# Mutating a minibinder against a phage profilin

The starting design was an 89-residue minibinder directed at a profilin, possibly a single domain, from an unclassified Caudoviricetes phage.

Target: MKTLDKIAQLTDAQLTYGLLKYLGYDIFDCGDHDETSPHCWPGNREATEMASTKGIVTIGLMGEIHFENKGVSQPIHYADVVGMNLNRIVVNDGVCAVRIDGHGQYVVSTYMGMDPEATCYVHGSDLYKALCYGFIMYHCNGTLDVPDILVK

Starting binder: VKNLKLKEGNTTVQATFEDEEEGVTYVLFVGLDLETGEPNFDNIMVLEYPLEDGDPSSYAELVVPISDEFMEFLEENGIFDALREFVEQ

Predicted complex (target, then binder):
């Protein structure tokens, strides 16, 4: 695990991971077999059984992130996670306000680490990405720990 | 409602429309099911901003909470039906 402290500079994969983490998905790093690790791989048979009863997230040996559910595995990106969880990201779970200026720039505001005196802002032209940064800032209290494979 | 515009994104479908009585424009985002592509009307985000002609400084604000009355308003104005039809095409 690597600690990242610049949430607005996360890569797409790190952003996707952070969303899935704080949304409470079961995440498994396929290259991690250490039983004390947060995302220790449970083995192929166990992973298949879990995916057949509930969705799981897998991080492959090249850092690719997949959502596996009901025998189907597909690549997953932060926009997919937003589409699946829009009401959890925006209402009751992190994002406090969204503004769109007349030039198409989004401004997302939130409270860093759920602290209403620690207001922070995310700007950008990608609404879904800005929402994701805001959500992660709300939950992470300034840092995000990510699997080593997602850092290079 | 007036000037209903529908847009499909990668993982959401959007409806933009005007409510002259309240003097606002709404932008409704509805999440699509990852496996089926169907809209989930319990999984939404709503932004509102004033009706203004060409004002680049206009700001949309998040509508929170989304009340039962607002959900009824969307249904009564055919917004959900329009979004279903748009996705099914």
């Amino acid at each position: 695990m690597k600690t990242l402290d610049k949430i607005a500079q996360l890569t797409d994969a790190q952003l996707t991971y952070g969303l899935l983490k704080y949304l409470g998905y079961d995440i498994f790093d396929c290259g991690d077999h250490d039983e004390t690790s947060p995302h220790c791989w449970p083995g192929n048979r166990e992973a298949t059984e879990m995916a057949s009863t509930k969705g799981i997230v897998t991080i492959g040996l090249m850092g690719e992130i997949h959502f596996e559910n009901k025998g189907v595995s597909q690549p997953i990106h932060y926009a997919d996670v937003v589409g699946m969880n829009l009401n959890r990201i925006v209402v009751n779970d992190g994002v406090c306000a969204v503004r769109i200026d007349g030039h198409g720039q989004y401004v997302v505001s939130t409270y860093m680490g759920m602290d209403p005196e620690a207001t922070c802002y995310v700007h950008g032209s990608d609404l879904y990405k800005a929402l994701c940064y805001g959500f992660i800032m709300y939950h992470c209290n300034g840092t995000l720990d990510v699997p080593d494979i997602l850092v290079k | 409602v007036k000037n209903l515009k529908l847009k499909e994104g990668n993982t959401t479908v959007q409806a933009t429309f005007e409510d002259e009585e309240e003097g606002v424009t709404y932008v409704l985002f509805v999440g699509l099911d990852l496996e089926t592509g169907e809209p989930n009307f319990d999984n939404i985000m709503v932004l509102e901003y004033p009706l203004e002609d060409g004002d680049p400084s206009s700001y949309a604000e998040l509508v929170v909470p989304i009340s039962d009355e607002f959900m009824e308003f969307l249904e009564e104005n055919g917004i959900f039906d329009a979004l279903r039809e748009f996705v099914e095409q």

All structures and effects on binding were computed, not measured. Binder strand residues F29, M45, L47 and L62 lay on a nonpolar surface that included target L86, V90, V98, I100 and L127. Binder L34 rested against target Q74, D80 and M84, while binder N43 hydrogen-bonded to the target backbone at G83, L86 and N87.

Each round mutated the parent sequence, the best binder so far.

## Round 1: G9E + L34F + E35M + Y59R

The model suggested that these mutations together raised affinity. Binder F34 kept the leucine's partners and added target F67 and I76, while M35 packed on target F67, N69 and V72, where glutamate had made only glancing contacts. E9 brushed target Y128, and R59 gave up the tyrosine's packing on target R99. Binder T11 and Q14 gained hydrogen bonds to target D80 and Y128, respectively.

Broader nonpolar coverage was a plausible explanation, but no mutation could be credited individually. All four entered the parent sequence.

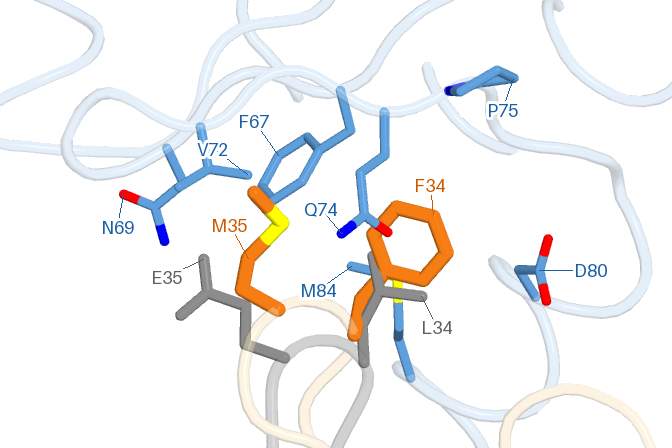
L34F and E35M near target F67, N69, V72 and M84, with old side chains gray, new ones orange and target residues blue. Dashes in these pictures mark polar contacts in a single prediction; the text follows the consensus of the predictions, so the two can differ.

## Round 2: D42P + L47F + A60Y + E61D

This variant was predicted to bind about as tightly as the parent sequence, which was retained. Binder F47 added target L127 to its contact with V98, Y60 still packed on target I100, and D61 remained peripheral. Proline, which has no amide hydrogen, lost position 42's backbone hydrogen bond to target N87. Gains and losses may have cancelled.

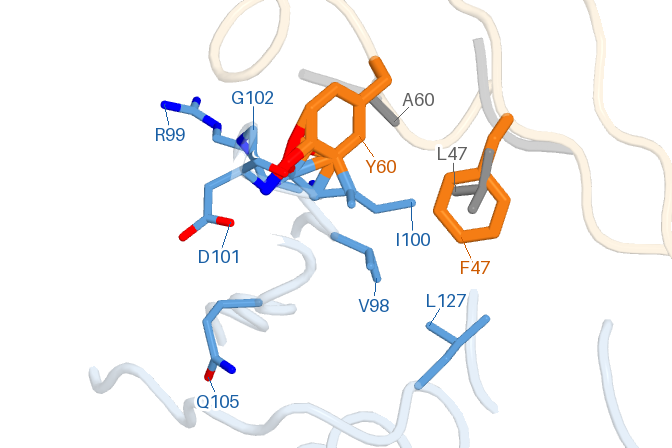
A60Y and L47F beside target V98, I100 and L127.

## Round 3: S57N

Here S57N kept computed binding steady and was not adopted. Both small polar side chains merely skimmed the target near G104, suggesting that this loop position contributed little.

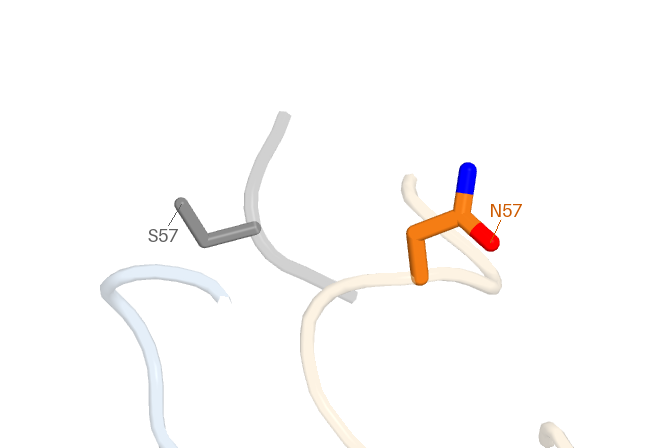
S57N, with the old binder superimposed on the new pose.

## Round 4: E9R

The model suggested that E9R lowered affinity, so glutamate stayed. Arginine only grazed target Y106 and Y128, and the hydrogen bonds from binder T11 to target D80 and binder Q14 to target Y128 disappeared. The longer, oppositely charged side chain may have unsettled its neighbors.

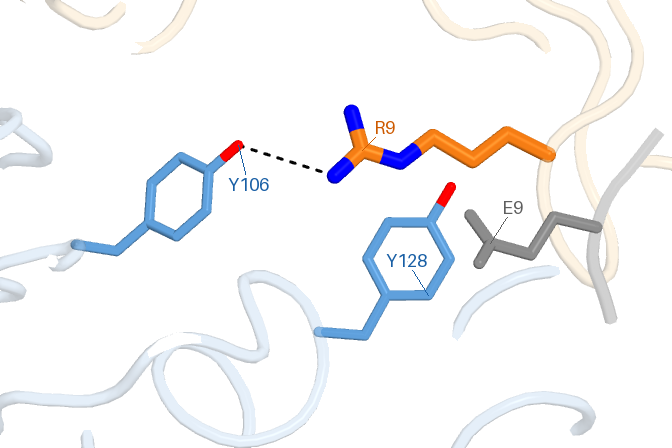
E9R near target Y106 and Y128.

## Round 5: N43L

Taken alone, N43L was expected to bind far less tightly and was discarded. The asparagine had hydrogen-bonded to the target backbone at G83, M84, L86 and N87. Leucine is similar in size, but its side chain cannot form such bonds, which probably explained why no reliable pose emerged.

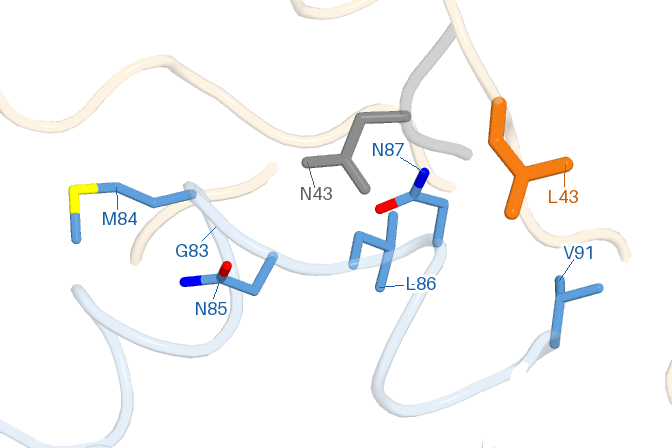
N43L beside target G83, M84, L86 and N87.

## Round 6: Q14P

Here Q14P lowered predicted binding and was rejected. Glutamine's hydrogen bond to target Y128 vanished, and binder T11 switched from target D80 to the backbone of A79. Proline also suits strands poorly, so distortion may have compounded the lost bond.

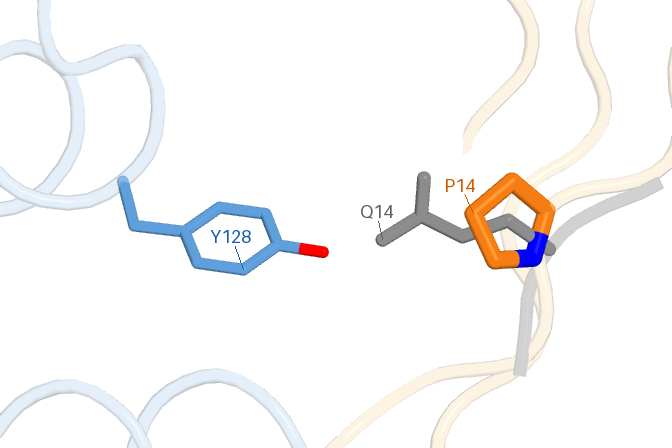
Q14P near target Y128.

## Round 7: I44L

The model left affinity about where it was after I44L, and isoleucine stayed. Both isomers made only marginal contact with target L86 and N87, so the altered branching apparently mattered little.

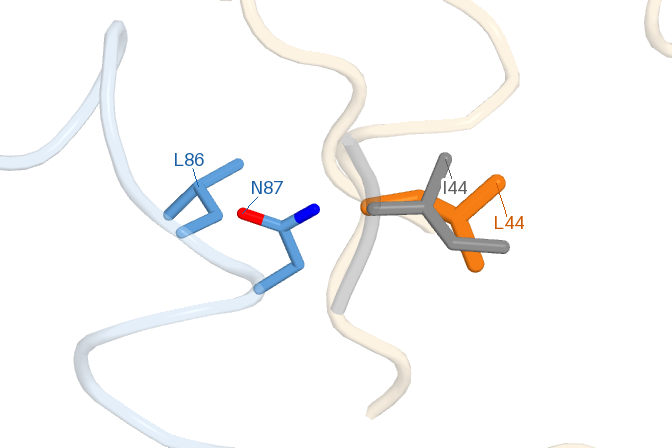
I44L near target L86 and N87.

## Round 8: D55N

The D55N variant was expected to bind about as tightly as the parent sequence and was set aside. Neither residue engaged the target consistently, so the lost charge presumably had no partner to miss it.

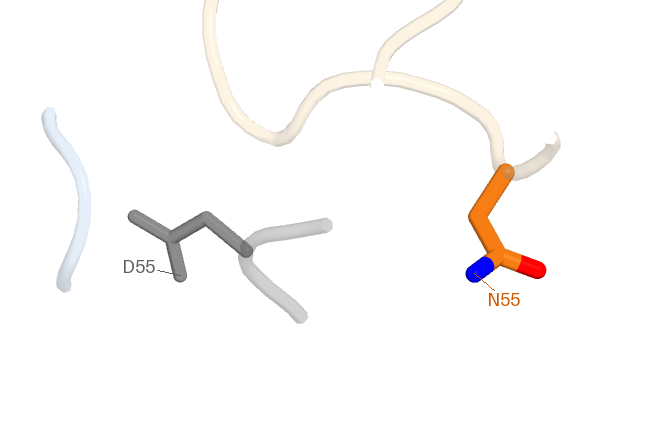
D55N, with the old binder overlaid on the new pose.

## Round 9: Y49F

Here Y49F kept modelled binding steady and was not carried forward. Either ring packed on target I100, implying that the tyrosine hydroxyl was dispensable.

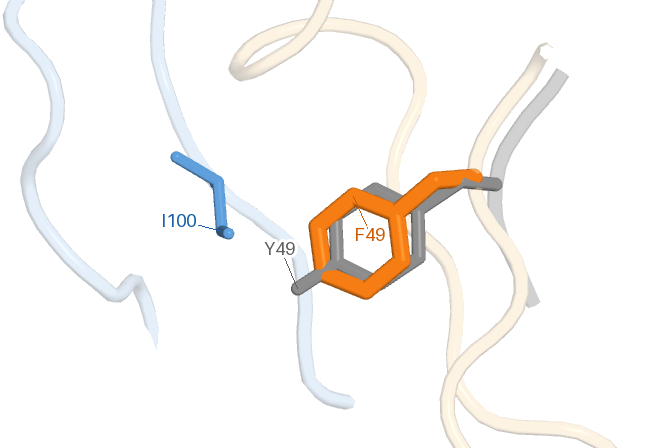
Y49F beside target I100.

## Round 10: L32K + M35E + M45D + R59G

The model suggested far lower affinity for this combination, which was dropped. No dependable pose remained. Binder M45 had packed on target L86, V90 and L131, where burying an aspartate would probably be costly, and M35E removed the methionine lying on target F67 and V72. L32 and R59 had been peripheral, but the individual effects could not be separated.

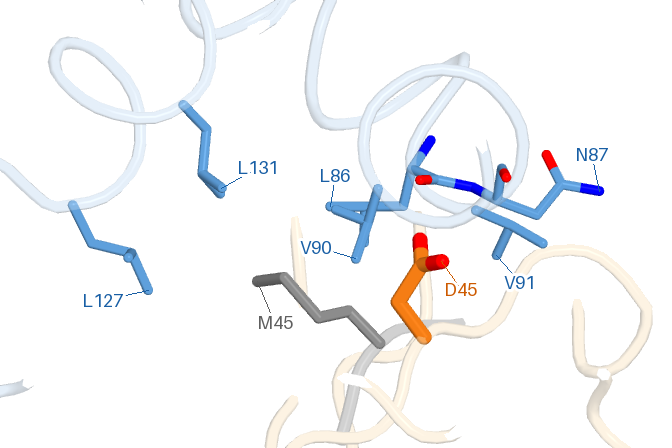
M45D among target L86, V90, L127 and L131.

## Round 11: N43D + M45V + S57D + V63E

This variant was predicted to bind far less tightly and was also discarded. The model could not place it confidently. Unlike asparagine, a charged aspartate at 43 cannot donate side-chain hydrogen bonds to backbone carbonyls, and valine at 45 has less reach than methionine. Either could have contributed, as could the charges added at the outlying positions 57 and 63.

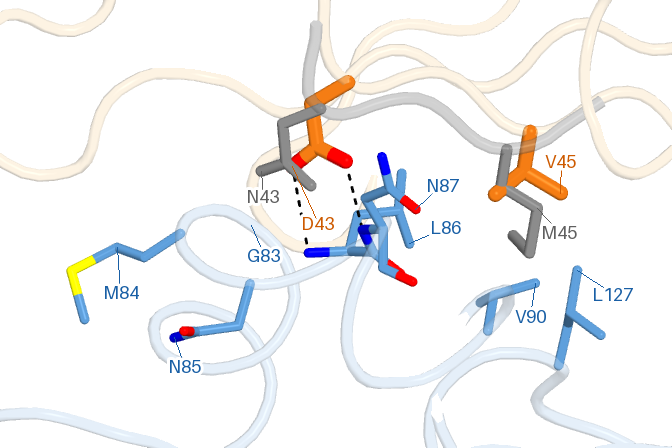
N43D and M45V near target G83, L86, N87 and V90.

## Round 12: V64D

Here V64D raised predicted binding and joined the parent sequence. Valine had no consistent contact in the parent, whereas aspartate packed on target N92 and hydrogen-bonded to its backbone. A polar acceptor apparently suited this target loop.

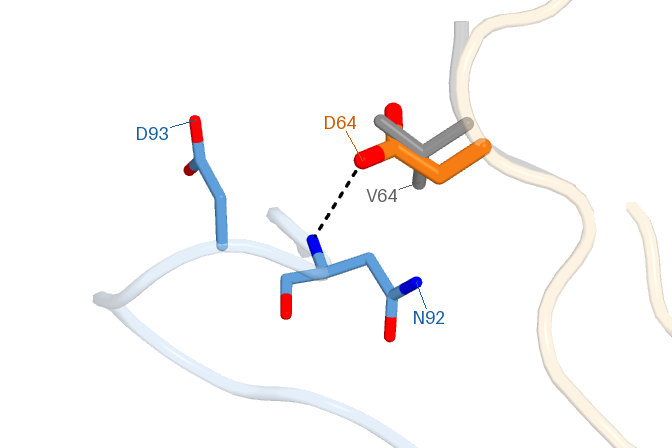
V64D beside target N92 and D93.

## Round 13: L62Q

The model suggested that L62Q left affinity far higher than before, and it was kept. Leucine had packed on target V90 and paired with V98 backbone to backbone. Glutamine gave up the packing but hydrogen-bonded to the V98 backbone.

Binder M45 shifted from target L86 to V98, L47 gained target I100, and E9 formed a hydrogen bond to target Y128, although D64 lost its bond to the target N92 backbone. The benefit may therefore have come from reseating the wider interface.

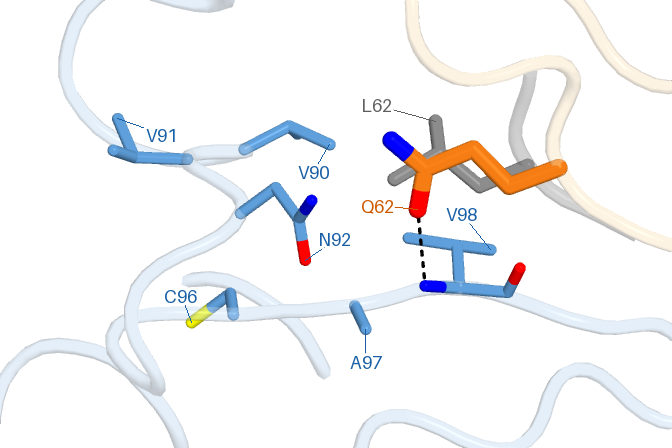
L62Q near target V90, C96, A97 and V98.

## Round 14: F34Q + L47F + E61P + Q62Y

Together these mutations were expected to weaken binding greatly, and none was kept. No credible pose was found. F34Q removed the ring lying on target F67, I76 and M84, Q62Y replaced the glutamine bonded to target V98, and E61P put proline into a strand. L47F had been tolerated in round 2, albeit in different company, and no single cause was isolated.

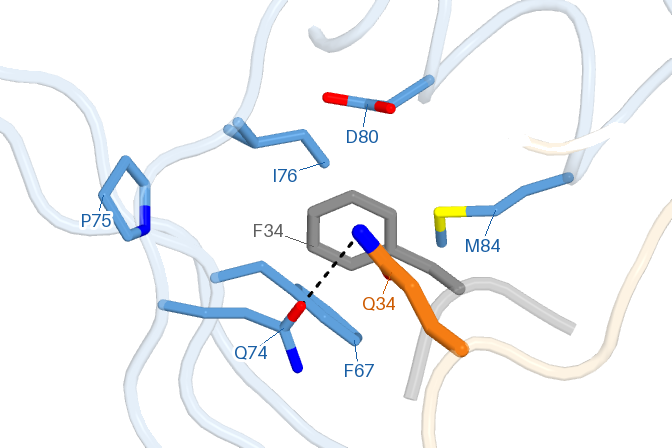
F34Q beside target F67, Q74, I76 and M84.

## Round 15: A60H

Here A60H sharply lowered computed binding, so alanine stayed. Histidine preserved both the packing and the backbone pairing with target I100, although binder E9 lost target Y128 and M35 lost target N69. The local contacts did not explain the drop, and bulk alone was doubtful because tyrosine had been tolerated within round 2's combination.

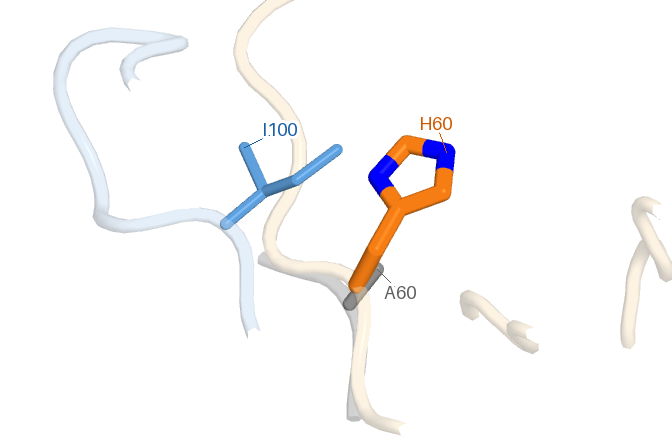
A60H beside target I100.

## Round 16: F29A

The model suggested that F29A left affinity far lower, and it was rejected. Phenylalanine had packed on target L127, whereas alanine only brushed target L86 and Y128. Binder E9 and T11 also lost their hydrogen bonds to target Y128 and D80. Removing the ring probably left a gap that loosened the surrounding interface.

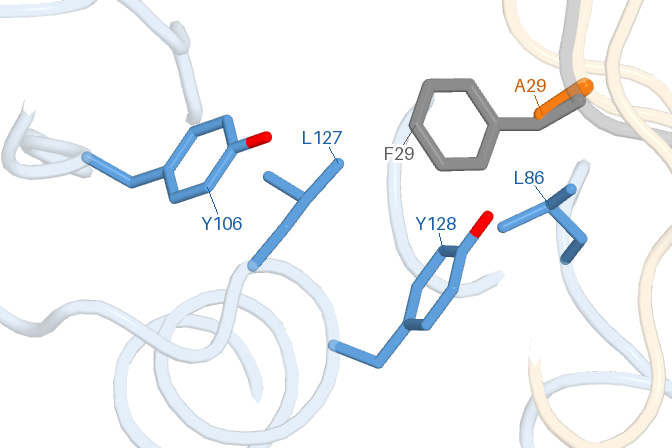
F29A near target L86, L127 and Y128.

## The final design

The best design came from round 13 and carried G9E + L34F + E35M + Y59R + L62Q + V64D. It had a confidently modelled interface and was predicted to bind far better than the start.

Final binder: VKNLKLKEENTTVQATFEDEEEGVTYVLFVGLDFMTGEPNFDNIMVLEYPLEDGDPSSRAEQVDPISDEFMEFLEENGIFDALREFVEQ

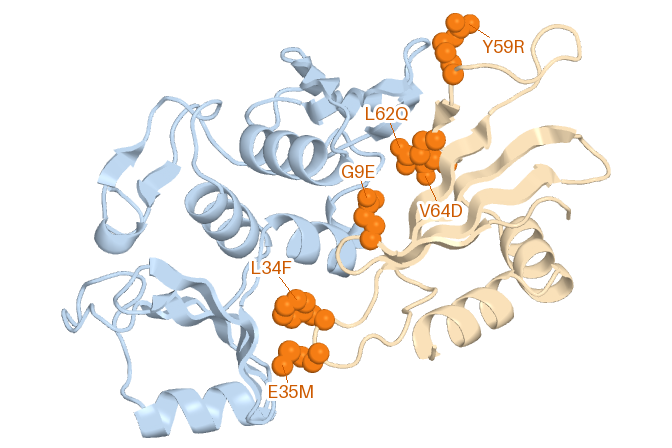
The final complex, with the target pale blue, the binder pale orange and side chains differing from the start as orange spheres.

## What the predictions favored

The predictions favored an aromatic ring at binder position 29 against target L127, asparagine at 43 for the target backbone around M84 to N87, and glutamine at 62 for the backbone of target V98. They also favored aspartate at 64 beside target N92, glutamate at 9 and glutamine at 14 by target Y128, and alanine at 60 against target I100.

Large nonpolar binder residues covered the remaining patches: F34 and M35 around target F67, and M45 and L47 across target V90, V98 and I100. These positions were changed only in combinations, so their individual importance was less certain. Positions 44, 49, 55 and 57 tolerated conservative changes.

The mutations to avoid, by prediction, were N43L, F29A and A60H above all, followed by E9R and Q14P, along with combinations that put polar or charged side chains on the nonpolar patches.